Designing a minibinder against a MerR-type domain

A binder at this site had to cover a largely hydrophobic surface while accommodating the charges around it. The target, an HTH merR-type domain-containing protein from Microbacteriaceae, presented leucines, valines, methionine and phenylalanine, bordered by acidic side chains and arginines.

Target sequence: MRIGEVSRRSGVSARSLRYYEQLGLISSERESNGYRRYDDVAVERAIVIQLLFGMDFPREIVTSVLACTGDAPAEAHDALAEQLTRVREDLSARIATLTATRRSIDEFLAERAA

Starting binder sequence: DLAEEFEEEFREILENSDDDEYDVLLRALRAIRDFRERIKDDSPDKSPERRREIDRFIFRWLRKFLKRLKKRQ

This is the structural model for those sequences.
Amino acid sequence: MRIGEVSRRSGVSARSLRYYEQLGLISSERESNGYRRYDDVAVERAIVIQLLFGMDFPREIVTSVLACTGDAPAEAHDALAEQLTRVREDLSARIATLTATRRSIDEFLAERAA
Amino acid sequence: DLAEEFEEEFREILENSDDDEYDVLLRALRAIRDFRERIKDDSPDKSPERRREIDRFIFRWLRKFLKRLKKRQ
């Protein structure tokens, strides 16, 4: 099918589909007339990619997740686990910083009320 | 059959886990890998048509999984 049909069936814009293809997340074949052809899997694949980006995963994580849905070797799964561990550690550090900031604001406000 | 086992495992990962979404996602991806290996052992058909059939099935379930995982947040 052509990019317009993939877009209609998936709800993913043609611009986003081209971006996903540029990243290597979706594949197409060129026809003799120069148009790109996508297989039936492209619709479902595009929806999954959009959901992953909508969960605020970095591009690196989205790429690794998609690699792990295929015939990826065990190293790909280990690499993804390491990447997610780093993201979790970063989020934990940010939560600690925000918690400390909130505590400082709470102390300031409590002193004023007193 | 293998498809039914995969569907049950996927549902169990999503419903019975107190793990955060990252650990749940990793478990789902391992289940996908195990499913592909079991299919290879069960059927040697490596045609592009069979490959697309398997991929379509996996991505349909992954779509459902990610939608539910997003709702947990």

The 73-residue binder had three helices and met the target mainly through the second and third. Each variant applied a set of swaps to the current lead, meaning the best design so far, and was compared with it. All structures and outcomes here were computed, so every verdict reflects a modelled interface and none comes from an experiment.

1. E7R+L26G+R36Y was predicted to impair binding severely. In binder helix 2, glycine gave up the packing of L26 against target L80, A81 and L84, only grazing the last. Y36 still lay against target G70 but lost the arginine's hydrogen bond to the T69 backbone, while position 7 stayed off the interface. Neighbouring contacts also disappeared, so no single swap could be blamed.

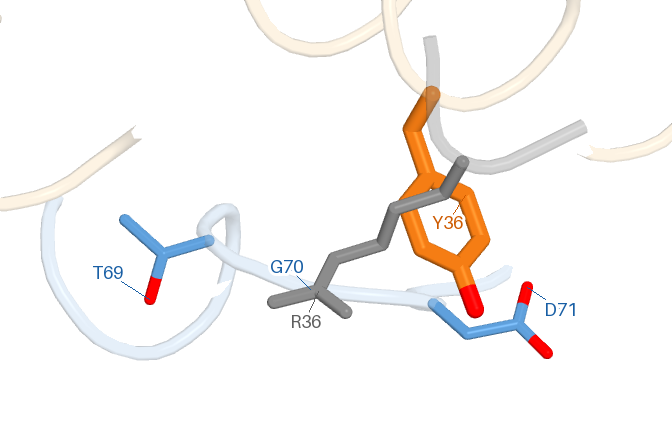
R36Y beside target T69, G70 and D71, with the old side chain gray, the new one orange and target residues blue. Each close-up shows one of several predicted models, with close polar atoms joined by dashes; the description keeps to bonds found in a majority of the models.

2. With F59N+R63I+K70F, all in helix 3, the modelled interface held level. F59 had packed against target E44, R45, V48 and L66, whereas asparagine reached only E44. I63 traded a salt bridge with target E44 for packing on E44, I47 and V48, and F70 settled against target M55. The added nonpolar contact may have offset the losses. The starting design remained the current lead.

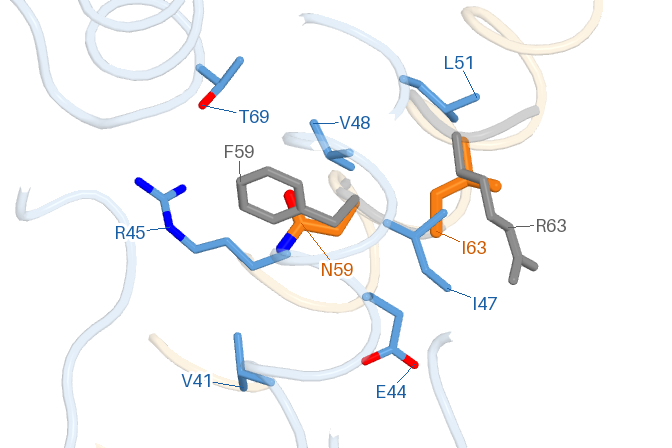
F59N and R63I with target V41, E44, R45, I47, V48, L51 and T69.

3. The modelled interface deteriorated sharply with L29K+D55E+L69F. K29 kept the leucine's contacts with target V65 and C68 and hydrogen-bonded to S64. E55 added a salt bridge to target R45, and F69 stayed on target M55. However, binder D20 lost target R88, and binder Y22 lost L84 and V87. Placing a charge in the hydrophobic setting of position 29 may have disturbed helix 2.

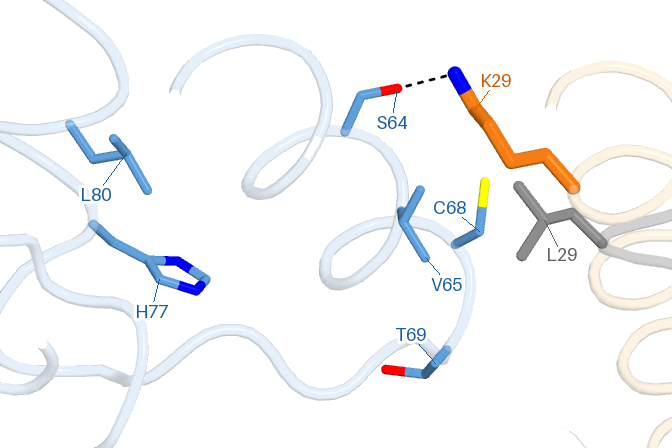
L29K among target S64, V65, C68, T69, H77 and L80.

4. R33A+R56Q+R60I left predicted binding about the same. A33 only brushed target H77, where the arginine had packed, and position 56 remained marginal beside target D40 and V41. I60 touched target E44 but could not keep the salt bridge. These three arginines therefore seemed dispensable, though the swaps were not kept.

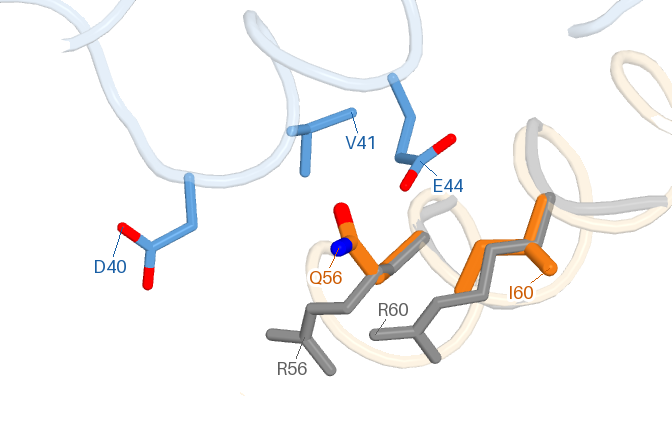
R56Q and R60I near target D40, V41 and E44.

5. L29G+R36P+L69M was predicted to impair binding drastically, and no reliable complex emerged. Glycine removed the side chain that had covered target V65 and C68. Proline, which lacks a backbone NH, could have distorted helix 2 where R36 had bonded to the target T69 backbone. Either seemed a likelier cause than the conservative swap facing target M55.

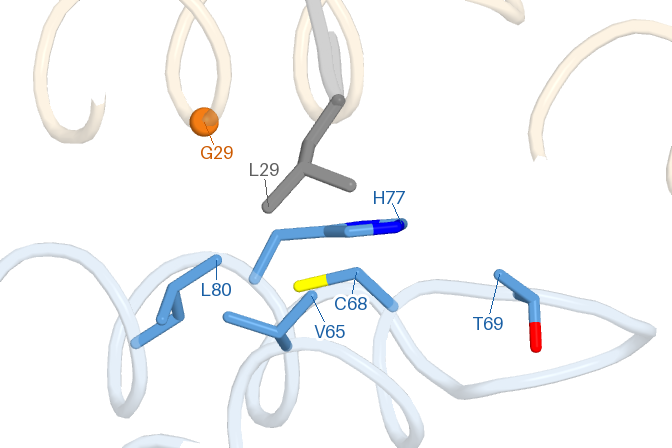
L29G with target V65, C68, T69, H77 and L80.

6. L29M+I58V+R63A was predicted to improve binding and became the current lead. M29 retained target V65 and C68 and also reached T69 and L80, plausibly because a long, flexible, uncharged chain suited that hydrophobic patch. V58 came lightly against target T69, while A63 kept target I47 without the salt bridge to E44. Methionine was an appealing explanation, but it was not tested alone.

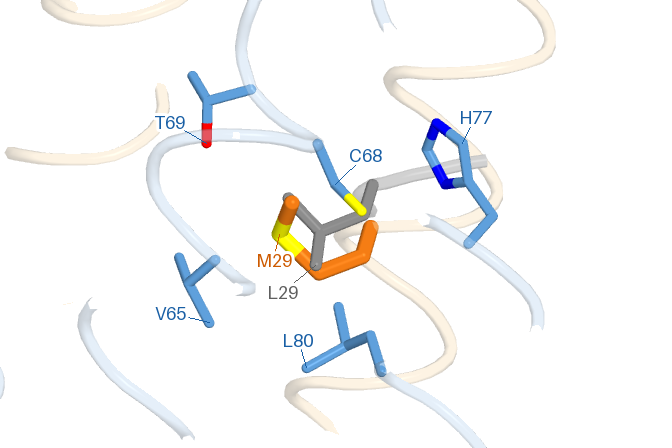
L29M against target V65, C68, T69, H77 and L80.

7. The modelled interface improved with V24L+R36W+K46Q, and all three swaps were carried forward. Binder positions 24 and 46 made no stable target contact before or after. Like the arginine, W36 packed on target G70 and D71 and hydrogen-bonded to the backbone of T69 and G70. Tryptophan offers both a broad face and an NH donor, which may have suited this helix end and loop, but the largely unchanged contacts did not explain the gain.

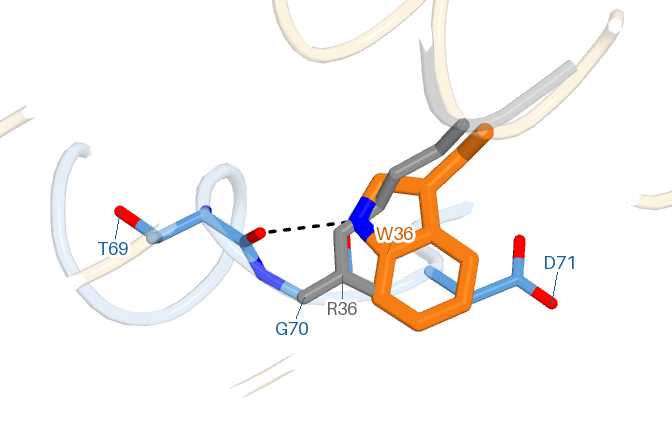
R36W beside target T69, G70 and D71.

8. D23E+A28F+K67R made no appreciable difference to predicted binding, and the current lead stood. E23 preserved the salt bridge to target R88, R67 lay on target L51 as the lysine had, and position 28 stayed clear of the target. Both contacting swaps conserved charge, which probably explained the tolerance.

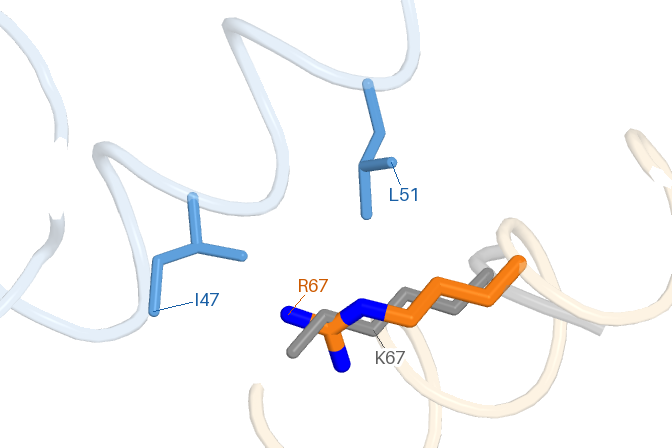
K67R next to target I47 and L51.

9. For R51T+R56L+K70R, the modelled interface was essentially as good as before. T51 gave up the salt bridge to target D71, while L56 kept the packing on target D40 and V41, and R70 stayed on target M55. The lost ion pair was apparently not essential, as is common where water competes for the charges. The current lead was unchanged.

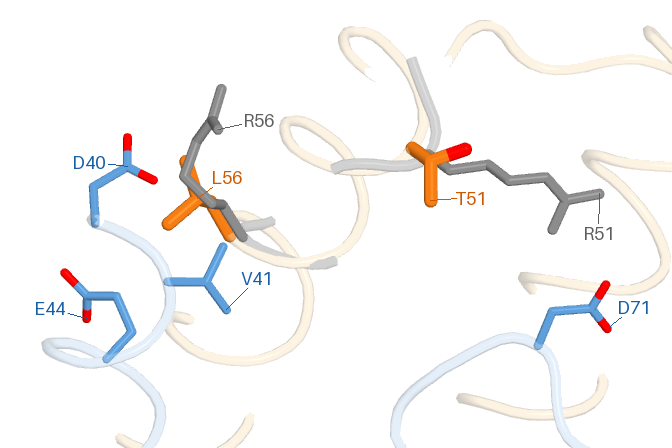
R56L and R51T with target D40, V41, E44 and D71.

10. L25K+F59R+L62V brought a steep deterioration of the modelled interface, leaving no trustworthy binding pose. Binder L25 had rested on target F57, F59 on a patch including target V48, L66 and T69, and L62 on target V48 and T69. Two charges and a shortened side chain probably undermined this hydrophobic contact surface, although their shares could not be separated.

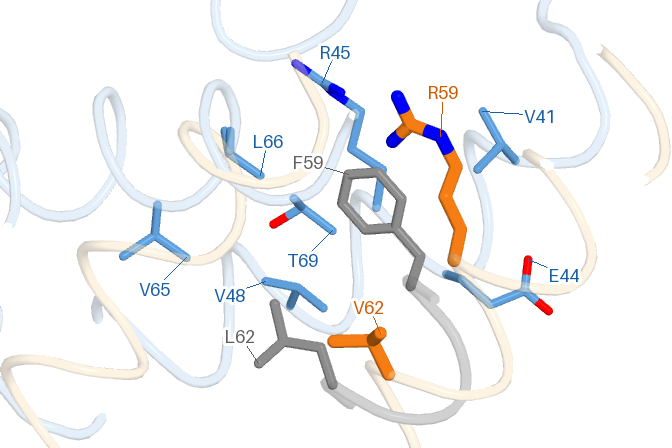
F59R and L62V, laid onto the earlier design's pose, with target V41, E44, R45, V48, V65, L66 and T69.

11. L26F+R60L+K70Y was predicted to impair binding. F26 kept the leucine's contacts with target A81 and L84, L60 packed on target E44 where the arginine had scarcely reached it, and Y70 added target L51 to M55. These contacts did not account for the decline, a reminder that touching more of the target need not mean fitting it better.

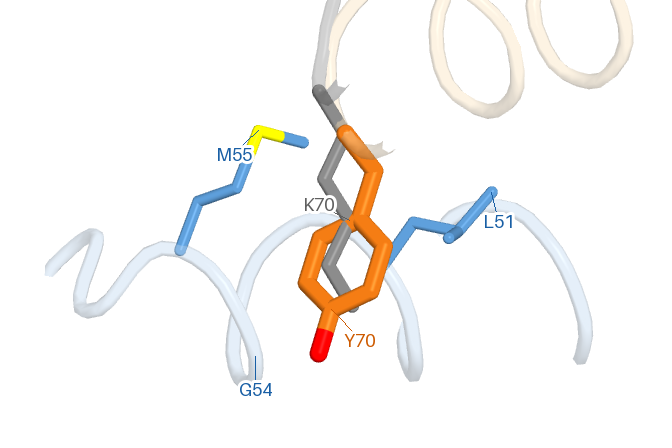
K70Y near target L51, G54 and M55.

12. With Y22K+V58L+R60L, the modelled interface deteriorated so badly that the binder could not be placed with confidence. Y22 had spanned target F57, L84, V87, R88 and L91. Lysine would replace its ring with a positive charge amid hydrophobic residues and beside an arginine. That made it the main suspect, though a larger residue against target T69 at position 58, or L60 near target E44, might also have contributed.

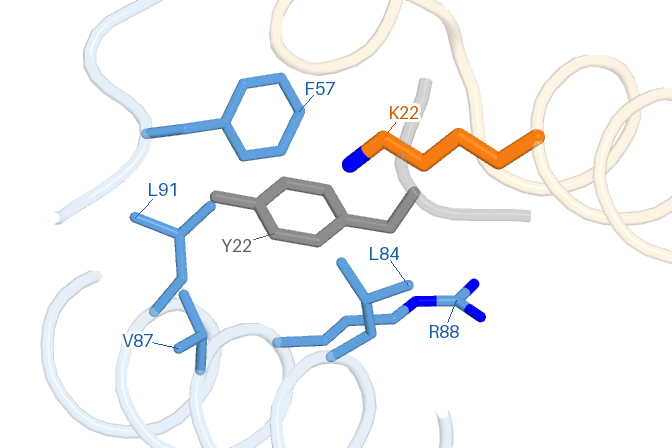
Y22K, laid onto the earlier design's pose, with target F57, L84, V87, R88 and L91.

13. F59L+W61E+K67R was predicted to improve binding, making it the current lead. L59 kept target E44, R45, V48 and T69 but released V41 and L66, and binder R56 and R60 now packed on target E44. R67 remained on target L51, and position 61 made no stable target contact. Since K67R had appeared in the neutral variant 8, a better fit for leucine or an indirect effect of E61 seemed the more likely source.

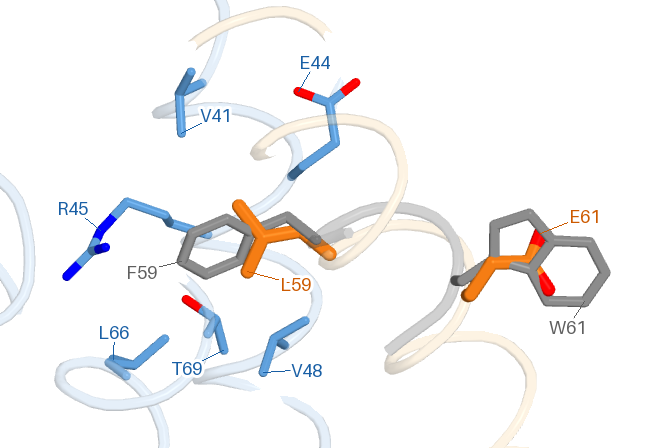
F59L and W61E with target V41, E44, R45, V48, L66 and T69.

14. Predicted binding hardly moved with E21K+I39V+K71A, which was not adopted. K21 packed on target F57 as the glutamate had and added a hydrogen bond to the target M55 backbone. Binder positions 39 and 71 remained off the interface. Position 21 accepted either charge, perhaps because packing needed only the side chain's hydrocarbon portion.

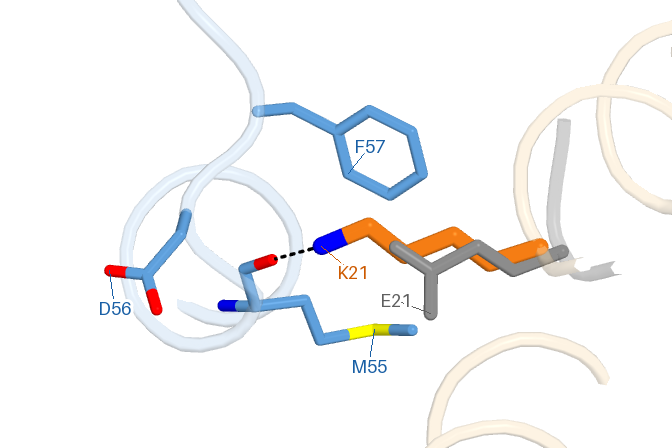
E21K beside target M55, D56 and F57.

15. D20E+L25K+L59P was predicted to impair binding greatly, and no dependable pose was found. Binder D20 had formed a salt bridge with target R88, which glutamate might have preserved. More troubling were the lysine facing target F57, as in variant 10, and a proline inside helix 3, where L59 had packed on target E44, R45, V48 and T69.

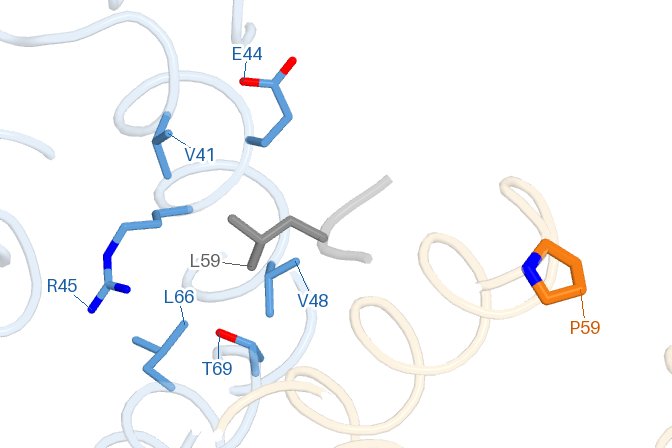
L59P, laid onto the earlier design's pose, with target V41, E44, R45, V48, L66 and T69.

16. The modelled interface deteriorated heavily with E21Y+I32S+L59D, again without a credible pose. Y21 replaced the glutamate on target F57, and serine removed much of the side chain that had covered target T69. D59 would put a negative charge by target V48 and the acidic E44. Neutral asparagine had been tolerated there in variant 2, so charge was a plausible culprit, though not an isolated one.

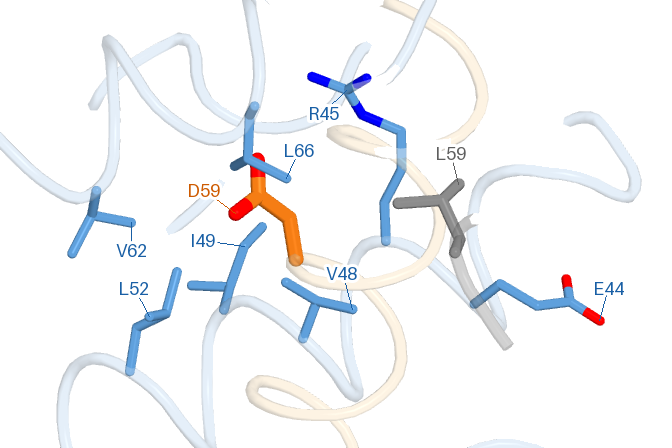
L59D, laid onto the earlier design's pose, with target E44, R45, V48, I49, L52, V62 and L66.

17. F6L+D23E+L26G produced no clear change in predicted binding, so the current lead stayed. Position 6 was off the interface, and E23 kept the salt bridge to target R88 while also packing against it. G26 lost the leucine's packing on target A81 and only grazed L84. The large drop in variant 1 therefore probably owed something to its other swaps or to the earlier background.

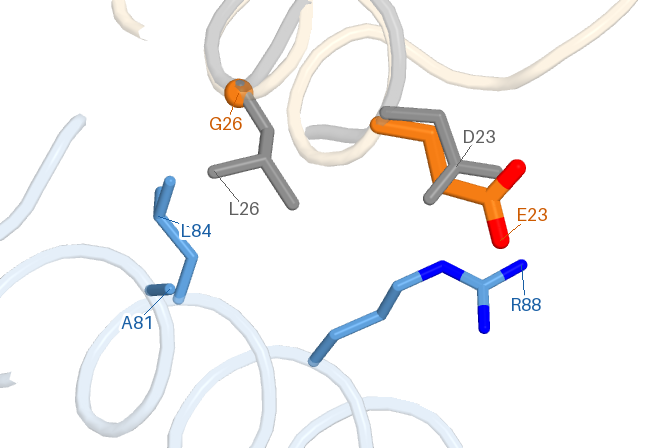
L26G and D23E with target A81, L84 and R88.

18. After D55N+R60K+R67K, the modelled interface was neither better nor worse, and the swaps were not kept. N55 hydrogen-bonded to target T69, whereas the aspartate had only brushed V41 and G70. K60 packed on target E44 without the salt bridge, and K67 stayed on target L51. Once more, exchanging polar contacts seemed to matter little.

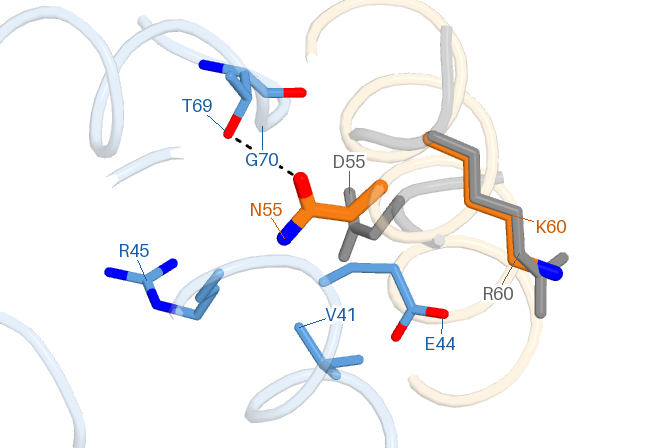
D55N and R60K with target V41, E44, R45, T69 and G70.

The best design overall was variant 13, which carried V24L+L29M+R36W+K46Q+I58V+F59L+W61E+R63A+K67R relative to the start. Its interface was modelled with confidence, and its predicted binding was much improved.

Final binder sequence: DLAEEFEEEFREILENSDDDEYDLLLRAMRAIRDFWERIKDDSPDQSPERRREIDRFVLRELAKFLRRLKKRQ

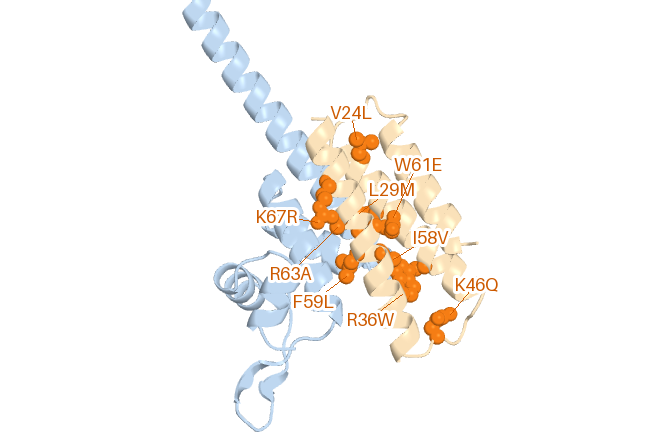
The whole final complex, with the target pale blue, the binder pale orange and side chains that differ from the start as orange spheres.

For this target, the predictions favored continuous nonpolar packing along two binder helices, though grouped swaps left each position's share uncertain. On helix 2, they favored aromatic Y22 across target F57, L84, V87 and L91, hydrophobic L25 on F57, flexible M29 on V65, C68 and L80, and I32 on T69. At position 36, they favored a side chain that could pack on the target's G70 loop and hydrogen-bond to its backbone, as tryptophan did.

On helix 3, the favored residues were aliphatic: binder V58, L59 and L62 around target V48 and T69, and binder L66 and L69 over target L51, L52 and M55. Around this core, acidic residues at binder positions 20 and 23 paired with target R88. The salt bridges from binder positions 51, 60 and 63 appeared expendable, and extra bulk at 26 or 70 brought no evident benefit.

The predictions argued against charges at binder positions 22, 25, 29 and 59, very small residues at 29 or 32, and proline within either contacting helix. Every variant carrying one of these was predicted to bind far less well.